# Shaping a nanobody against a PadR-type regulator

The target is the transcription regulator PadR N-terminal domain-containing protein from Amycolatopsis, and the sequence used here may be just one domain of it. The binding site spans helices, strands and neighbouring loops.

Target sequence: MRSTREMRKLAAVLLAGTAEARFYGDDLRRATHVHRRRLYPLLTLLLERGWLTDGWDGPAPAEPKRYFVLTDVGRRELARP

Starting nanobody (VHH, 122 residues): QVQLQESGGGLVQAGDSLRLSCTTSGSTLSNYLMGWFRQAPGEEREFGASISKGGSTNYADSVKGRFTISRDNAKNTVYLQMNSLKAEDTAVYYCAAPDSRDDGWGRTKPYWGQGTQVTVSS

Modelled complex:
């Protein structure tokens, strides 16, 4: 499916990070070159699978900064050929 | 629409504990990152704690070790257990959930509750 190439781009970026790396949406968009409209559904899918987890950091109130972290399960699953 | 309702605030003395609750409606809690923020008088609202769908937590340095965020997805409730309260913890505490349209870029504002006042007297 079309998301397969985009998923591979996303997986490559996520796998290149350390176990504790926090990924932010703007950084993922720039690194993958995937348009945000197509990237967000992929991130949601990985969250639903438990392959990503998320959190908030940074100052409030206007726009808390959401981050994503690759889980151990996600690292193993995305590394499969 | 997500609606958030905080409860459990009040007046306590330094060293006391207090547990805040946030009940969600309009969507299931199990699908959301949730957070607690606080705003002291004359200051900007600041991050306190967050909990992911899967239970992973993050805390601001100022509350780490004293506050614990937890969730009960069956009850659509997020808790903030506040121990060893200090006068500097005096603030309105807000529960937060991401907008369902949150695309990961922070372009949408969170849903906020109305807030619950916590006052810690010395």
């Amino acid at each position: 499916m079309r998301s397969t190439r985009e998923m591979r781009k996303l997986a490559a970026v996520l796998l290149a990070g350390t176990a504790e790396a926090r990924f932010y949406g703007d950084d993922l968009r720039r690194a993958t070159h995937v348009h945000r409209r197509r990237l967000y559904p992929l991130l949601t899918l990985l969250l639903e699978r438990g392959w990503l987890t998320d959190g908030w950091d940074g100052p409030a109130p206007a726009e808390p900064k959401r981050y994503f972290v690759l889980t151990d399960v996600g690292r193993r699953e995305l590394a499969r050929p | 629409q997500v609606q958030l309702q905080e409860s459990g605030g009040g007046l306590v003395q330094a060293g006391d504990s207090l547990r805040l609750s946030c009940t969600t409606s309009g969507s299931t809690l199990s699908n959301y990152l949730m957070g607690w923020f606080r705003q002291a008088p004359g200051e900007e609202r600041e991050f306190g704690a967050s909990i992911s769908k899967g239970g992973s937590t993050n805390y601001a340095d100022s509350v780490k070790g004293r506050f614990t965020i937890s969730r009960d997805n069956a009850k659509n409730t997020v808790y903030l257990q506040m121990n060893s309260l200090k006068a500097e913890d005096t603030a309105v505490y807000y529960c937060a959930a991401p907008d369902s349209r949150d695309d990961g870029w922070g372009r949408t504002k969170p849903y906020w509750g109305q807030g619950t006042q916590v006052t810690v007297s010395s």

Residues are numbered sequentially along each chain, not by an antibody scheme. Every structure and outcome here is a computed prediction, with no experimental test behind it. Each step mutates the working design, meaning the best one so far, and is judged against it.

## 1. L33S

Does L33S give the binder better predicted affinity than the working design has? No, far poorer. In CDR1, the binder's Leu33 rests against the target's Asp54, Gly55, Trp56 and Arg66. With serine, no reliable complex emerges. A small polar side chain probably leaves this stretch of strand uncovered, so leucine stays.

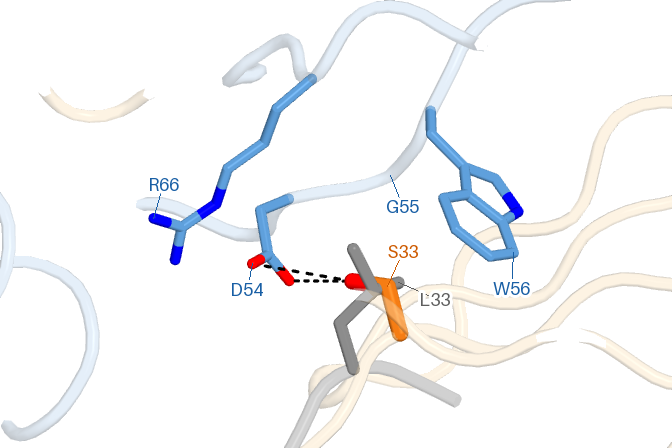
L33S beside the target's Asp54, Gly55, Trp56 and Arg66, with the old side chain gray, the new one orange and target residues blue. Here and below, any dashes link polar atoms that lie close in one sampled model; the text goes by what most predictions agree on, which may be fewer bonds.

## 2. S56I

Is S56I harmful or helpful to the modelled complex? Harmful, and it is dropped. The binder's Ser56, in CDR2, lies against the target's Thr53, and isoleucine does the same. The extra hydrocarbon finds no new partner, but the contacts do not explain the decline.

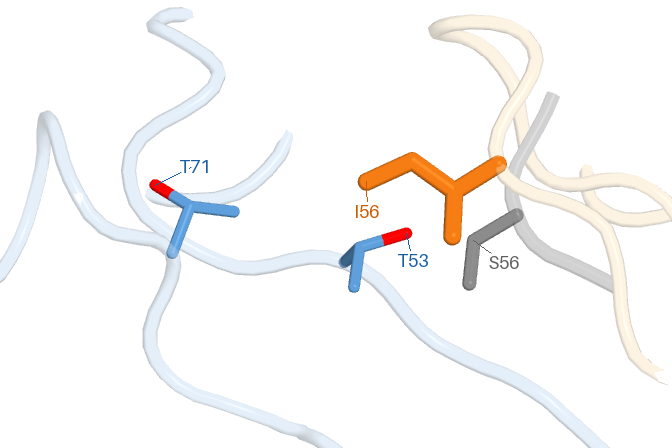
S56I with the target's Thr53 and Thr71.

## 3. S52K and D103T

Would S52K with D103T be expected to hurt the binder's grip? Yes, severely, and neither is kept. The binder's Ser52 (CDR2) hydrogen-bonds to the target's Thr53 and touches its Asp54. The binder's Asp103 (CDR3) forms a salt bridge with the target's Arg36 and leans on its Tyr40. The variant cannot be placed with confidence. Lysine may crowd the strand, and threonine lacks the charge for a salt bridge, but the two effects cannot be separated.

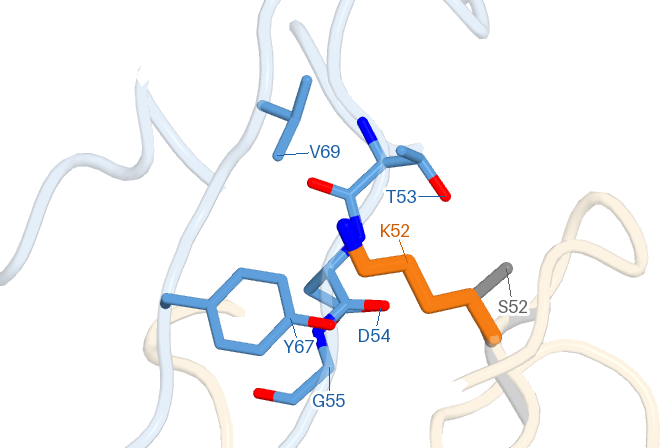
S52K, with the variant laid onto the earlier design's pose, near the target's Thr53, Asp54, Gly55, Tyr67 and Val69.

## 4. N58I

Does N58I improve predicted affinity? No, affinity is poorer, and asparagine stays. The binder's Asn58, in CDR2, hydrogen-bonds to the target's Arg22 and to the backbone of its Trp56. Isoleucine is similar in size but has no polar group to make such bonds, which may be why the variant's position on the target becomes uncertain.

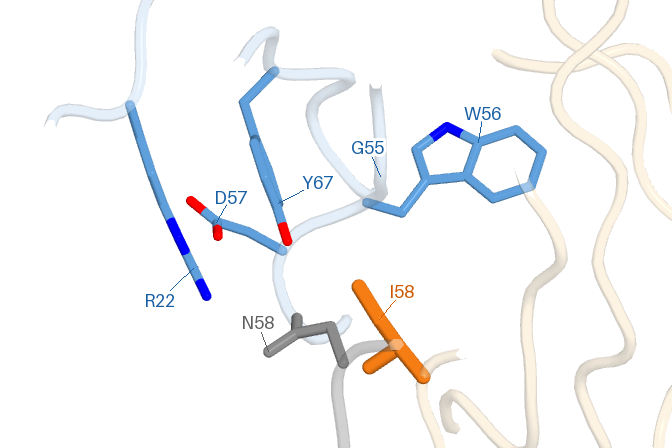
N58I among the target's Arg22, Gly55, Trp56, Asp57 and Tyr67.

## 5. S56V

Does S56V harm or help the predicted complex? Neither; it is roughly neutral and is not adopted. The binder's Ser56 touches the target's Thr53, whereas valine keeps no consistent contact. Losing that touch at no clear cost suggests that it contributes little.

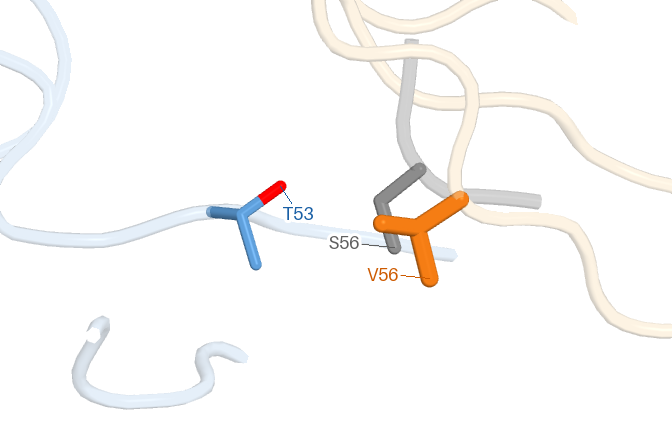
S56V next to the target's Thr53.

## 6. S56D

Would S56D weaken the modelled grip? No, binding should hold steady, and the working design is unchanged. Aspartate keeps serine's contact with the target's Thr53 and adds a hydrogen bond to it. The bond brings no clear gain, perhaps because water serves these polar groups equally well.

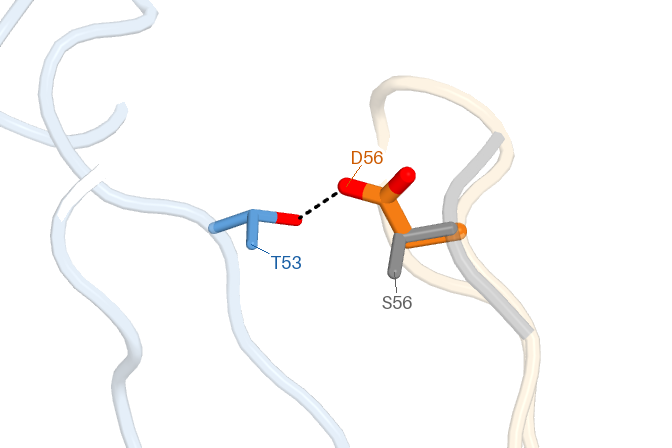
S56D alongside the target's Thr53.

## 7. D102V

Does D102V raise the computed affinity? No, it lowers it, and is discarded. In CDR3, the binder's Asp102 forms a salt bridge with the target's Arg66, and its backbone hydrogen-bonds to the target's Tyr40. Valine holds neither contact.

The effects spread. The binder's Ser50 loses its hydrogen bond and packing with the target's Trp56, and the binder's Trp105 replaces Asp103 against the target's Tyr40. The charge pair may help hold this design in register.

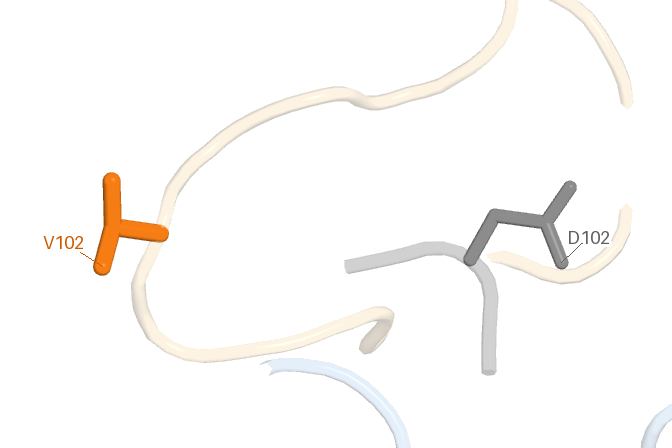
D102V, with the old binder laid onto the new pose and no target residue close enough to draw.

## 8. K109F

Is K109F predicted to be harmful or helpful? Very harmful, so lysine stays. The binder's Lys109, in CDR3, has no lasting contact with the target, yet phenylalanine leaves the complex without a dependable pose. The contacts offer no explanation, though a change in the loop's shape or charge is possible.

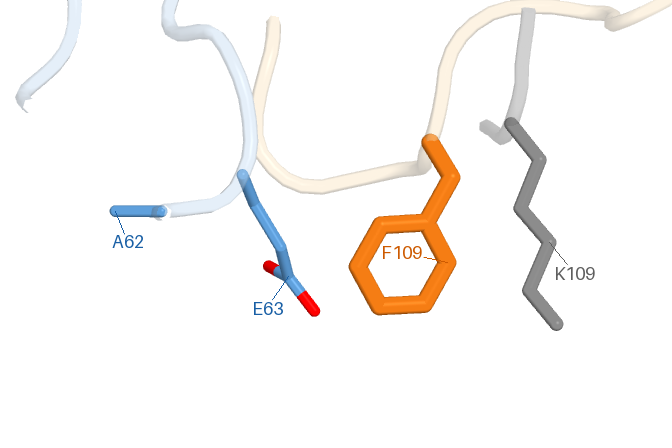
K109F near the target's Ala62 and Glu63.

## 9. L33F

Would L33F loosen the binder's predicted hold? Yes, greatly, and it is rejected. Phenylalanine keeps the hydrophobic character of the binder's Leu33, but no convincing arrangement replaces leucine's fit against the target's Asp54, Gly55, Trp56 and Arg66. Since both a smaller and a larger side chain fare badly, the position appears to need a particular shape.

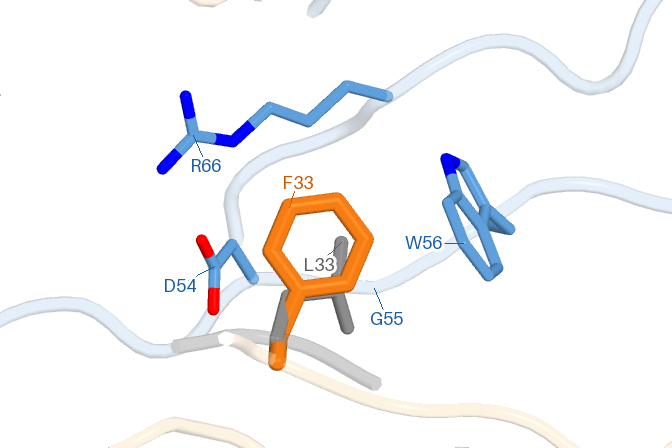
L33F facing the target's Asp54, Gly55, Trp56 and Arg66.

## 10. S50P

Does S50P give better modelled affinity? No, much poorer, and serine remains. The binder's Ser50, in CDR2, sits against the target's Trp56 and hydrogen-bonds to its backbone. With proline, the binding mode is unresolved. Proline has no hydroxyl or backbone NH, so it may both remove the bond and distort the binder's own strand.

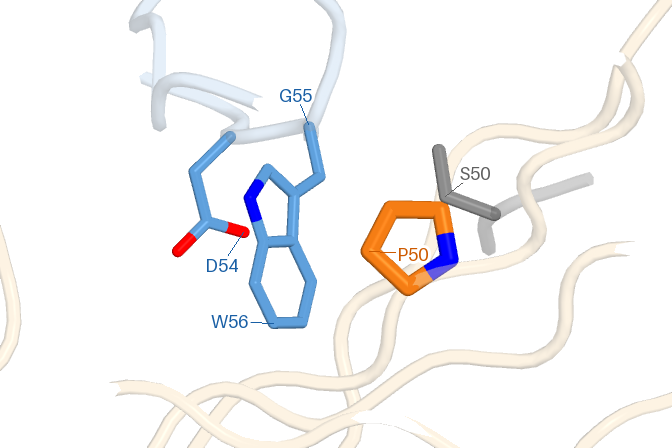
S50P by the target's Asp54, Gly55 and Trp56.

## 11. L33W and W105Q

Are L33W and W105Q together harmful or helpful in the prediction? Strongly harmful, and both are dropped. The binder's Leu33 covers the target strand around Gly55, while its Trp105 (CDR3) spreads over the target's Gly25, Asp26, Arg29, Arg36 and Leu39. The variant yields no trustworthy pose. Tryptophan at 33 may be too bulky, as phenylalanine seems to be, and glutamine at 105 gives up a broad ring, but neither change is tested alone.

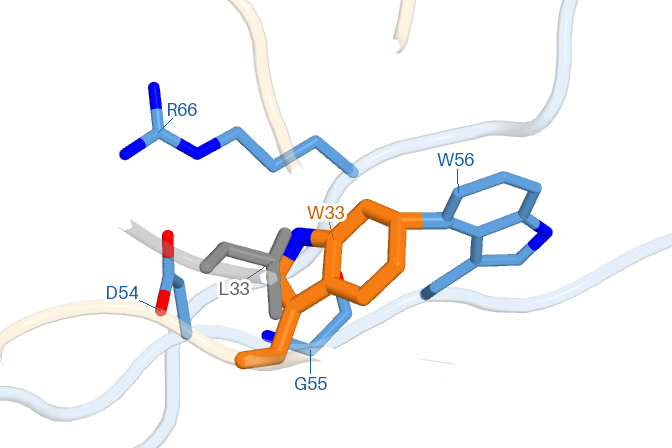
L33W against the target's Asp54, Gly55, Trp56 and Arg66.

## 12. P98S and T108E

Would P98S with T108E hurt the predicted grip? No, the pair improves it and enters the working design. Both positions are in CDR3. The binder's Pro98 packs against the target's Trp56; serine keeps that contact and hydrogen-bonds to the target's Arg66 through both side chain and backbone. The binder's Thr108 has no stable partner, while glutamate forms a salt bridge with the target's Arg36, despite lying near the like charge of its Asp26.

Elsewhere in the loop, Ser100 gains a hydrogen bond to the target's Thr44, Arg101 settles against that same threonine, and Trp105 moves from the target's Arg36 to its Arg37. Pairing with the target's arginines plausibly helps, although neither mutation can claim the gain alone.

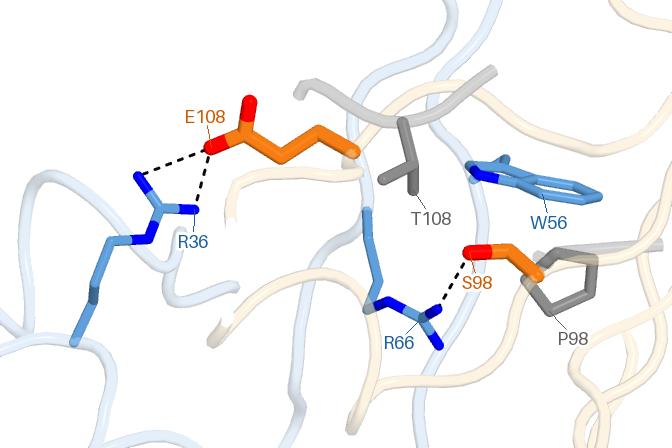
P98S and T108E with the target's Arg36, Trp56 and Arg66.

## 13. S98A and E108G

Do S98A and E108G together give better predicted affinity? No, poorer, so Ser98 and Glu108 stay. Alanine still touches the target's Trp56 but loses serine's hydrogen bonds to the target's Arg66. Glycine gives up the salt bridge with the target's Arg36, along with the unfavorable approach to its Asp26.

The binder's Asp103 also loses a salt bridge that it makes with the target's Arg66 in the working design, and the binder's Ser100 now bonds to the target's Thr44 through its backbone instead. This supports the value of the polar contacts without showing which position matters more.

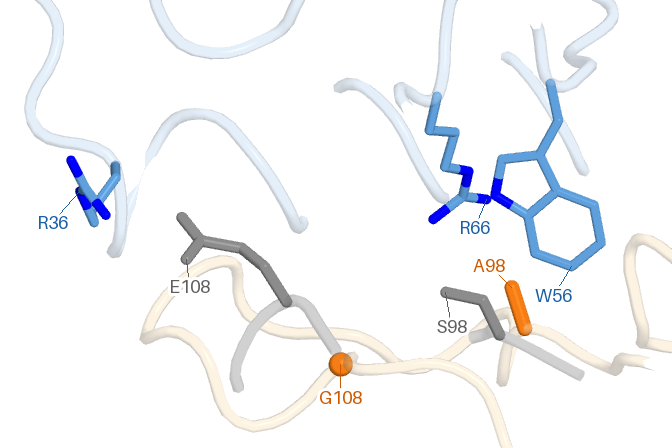
S98A and E108G with the target's Arg36, Trp56 and Arg66.

## 14. K53R

Is K53R harmful or helpful to the computed complex? Helpful, and it is carried forward. The binder's Lys53, in CDR2, only grazes the target's Glu48 and Asp54. Arginine instead packs against the target's Leu47, on a helix. The charge is unchanged and no salt bridge appears, so the gain likely comes from arginine's longer reach and flat end.

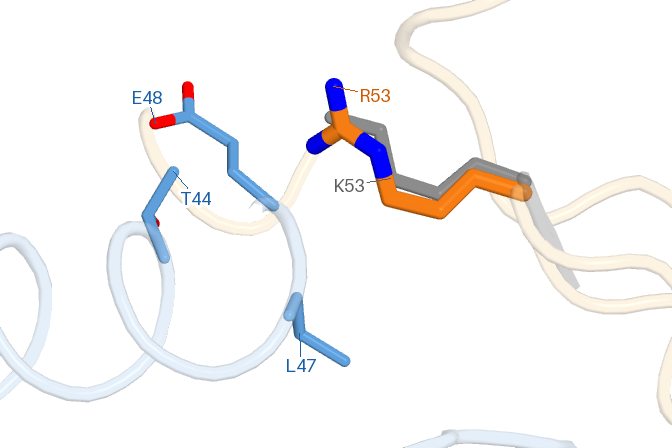
K53R near the target's Thr44, Leu47 and Glu48.

## 15. G35A

Would G35A be expected to weaken binding? Yes, sharply, and glycine stays. The binder's Gly35, in CDR1, just brushes the target's Trp56, and with alanine no well-defined complex is found. Glycine probably leaves room for the tryptophan ring, in a space where even a methyl group intrudes.

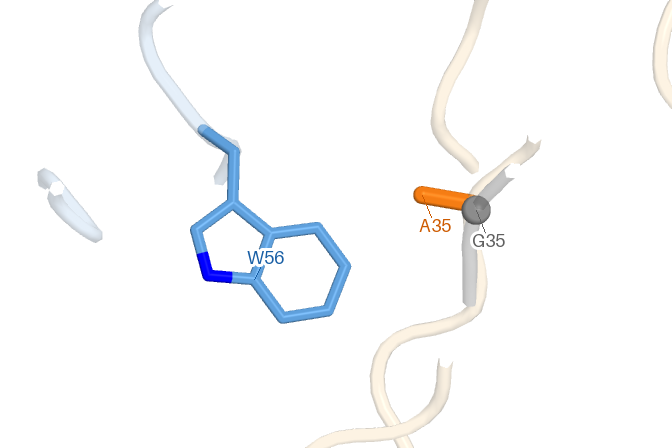
G35A beside the target's Trp56.

## 16. D99V

Does D99V give the binder higher predicted affinity? No, far lower, and it is set aside. The binder's Asp99, in CDR3, makes only glancing contact with the target's Arg66, as does valine.

The differences lie with its neighbours. The binder's Ser98 loses its backbone bond to the target's Arg66, and Ser100 its bond to the target's Thr44, while the binder's Asp102 replaces Asp103 against the target's Tyr40. Aspartate may therefore shape the loop so that other residues reach their partners.

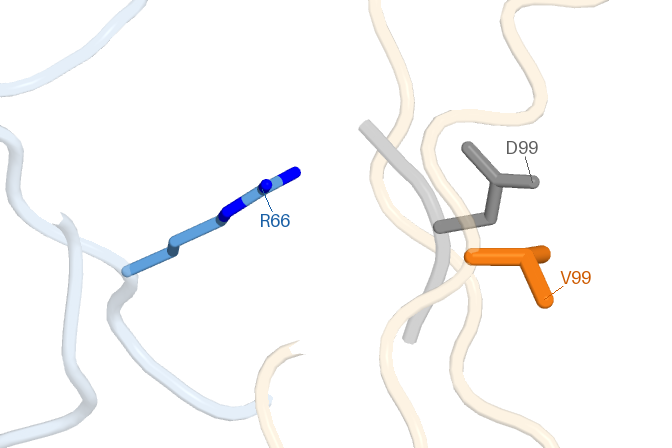
D99V near the target's Arg66.

## 17. M34L and G35Y

Do M34L and G35Y together harm or help the modelled complex? They harm it badly, and neither is kept. The binder's Met34 and Gly35, in CDR1, both lie at the fringe of the target's Trp56, and the variant has no credible docked position. If alanine is already too large at 35, tyrosine is the likely problem, but the effect of M34L alone is unknown.

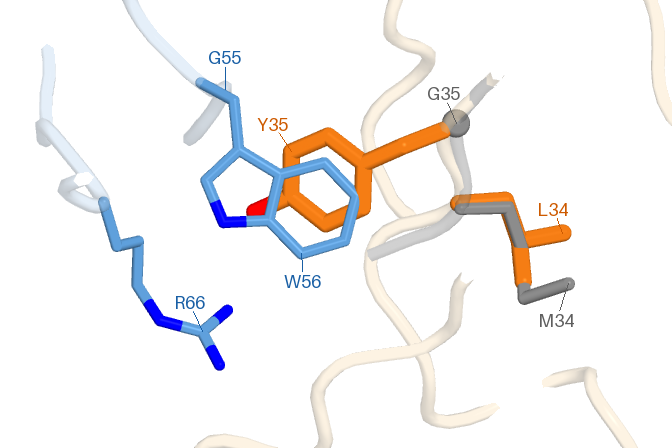
G35Y and M34L, with the variant laid onto the earlier design's pose, near the target's Gly55, Trp56 and Arg66.

## 18. S100I

Would S100I hurt the binder's predicted grip? No, it improves it, and the mutation is kept. The binder's Ser100, in CDR3, hydrogen-bonds to the target's Thr44. Isoleucine trades that bond for packing against the target's Tyr40, Leu43, Thr44, Leu47 and Phe68, a largely nonpolar patch between helix and strand.

Some contacts go: the binder's Phe47 leaves the target's Gly58, the binder's Arg101 leaves the target's Thr44, and the binder's Ser98 loses its backbone bond to the target's Arg66. Burying the hydrophobic patch apparently outweighs these losses.

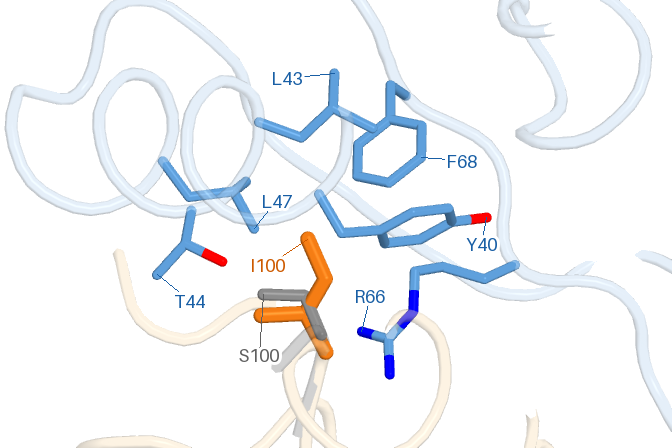
S100I among the target's Tyr40, Leu43, Thr44, Leu47, Arg66 and Phe68.

## The final design

The best design overall carries K53R, P98S, S100I and T108E. It is predicted to bind far better than the starting nanobody, with a confidently modelled interface.

Final sequence: QVQLQESGGGLVQAGDSLRLSCTTSGSTLSNYLMGWFRQAPGEEREFGASISRGGSTNYADSVKGRFTISRDNAKNTVYLQMNSLKAEDTAVYYCAASDIRDDGWGREKPYWGQGTQVTVSS

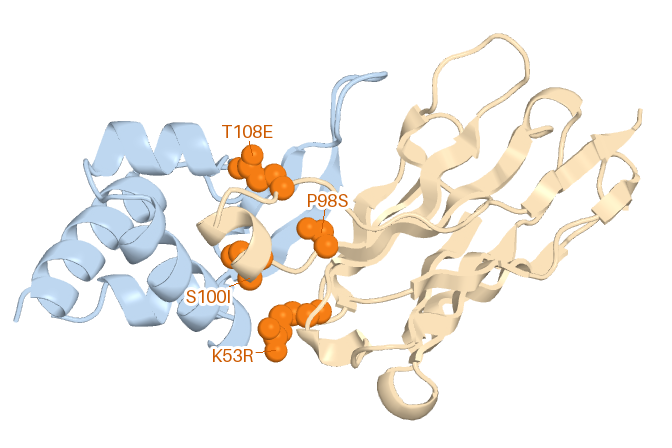
The whole final complex, with the target pale blue, the binder pale orange and side chains that differ from the start as orange spheres.

## What this target wants

The predictions favor a close fit around the target's Trp56, supplied by the binder's Leu33, Phe37, Phe47, Ala96, Ser98 and Pro110. They favor leucine at binder position 33 and glycine at 35, with Ser50 and Asn58 available to hydrogen-bond to the tryptophan's backbone.

On the helical side, they favor a branched hydrophobic side chain at binder position 100 and arginine at 53, both reaching the target's Leu47. The target's arginines suit polar and acidic partners: the binder's Ser98 and Asp103 engage Arg66, and its Glu108 engages Arg36. Binder position 56 accepts valine or aspartate without gain, though isoleucine does worse.

The changes the predictions disfavor are resizing Leu33, filling the space at Gly35, placing proline at 50, and putting hydrophobic side chains in place of the binder's Asn58, Asp99, Asp102 or Lys109. Added hydrophobic bulk is favored where the target offers a nonpolar surface to receive it, and even a residue with little direct contact may be worth preserving.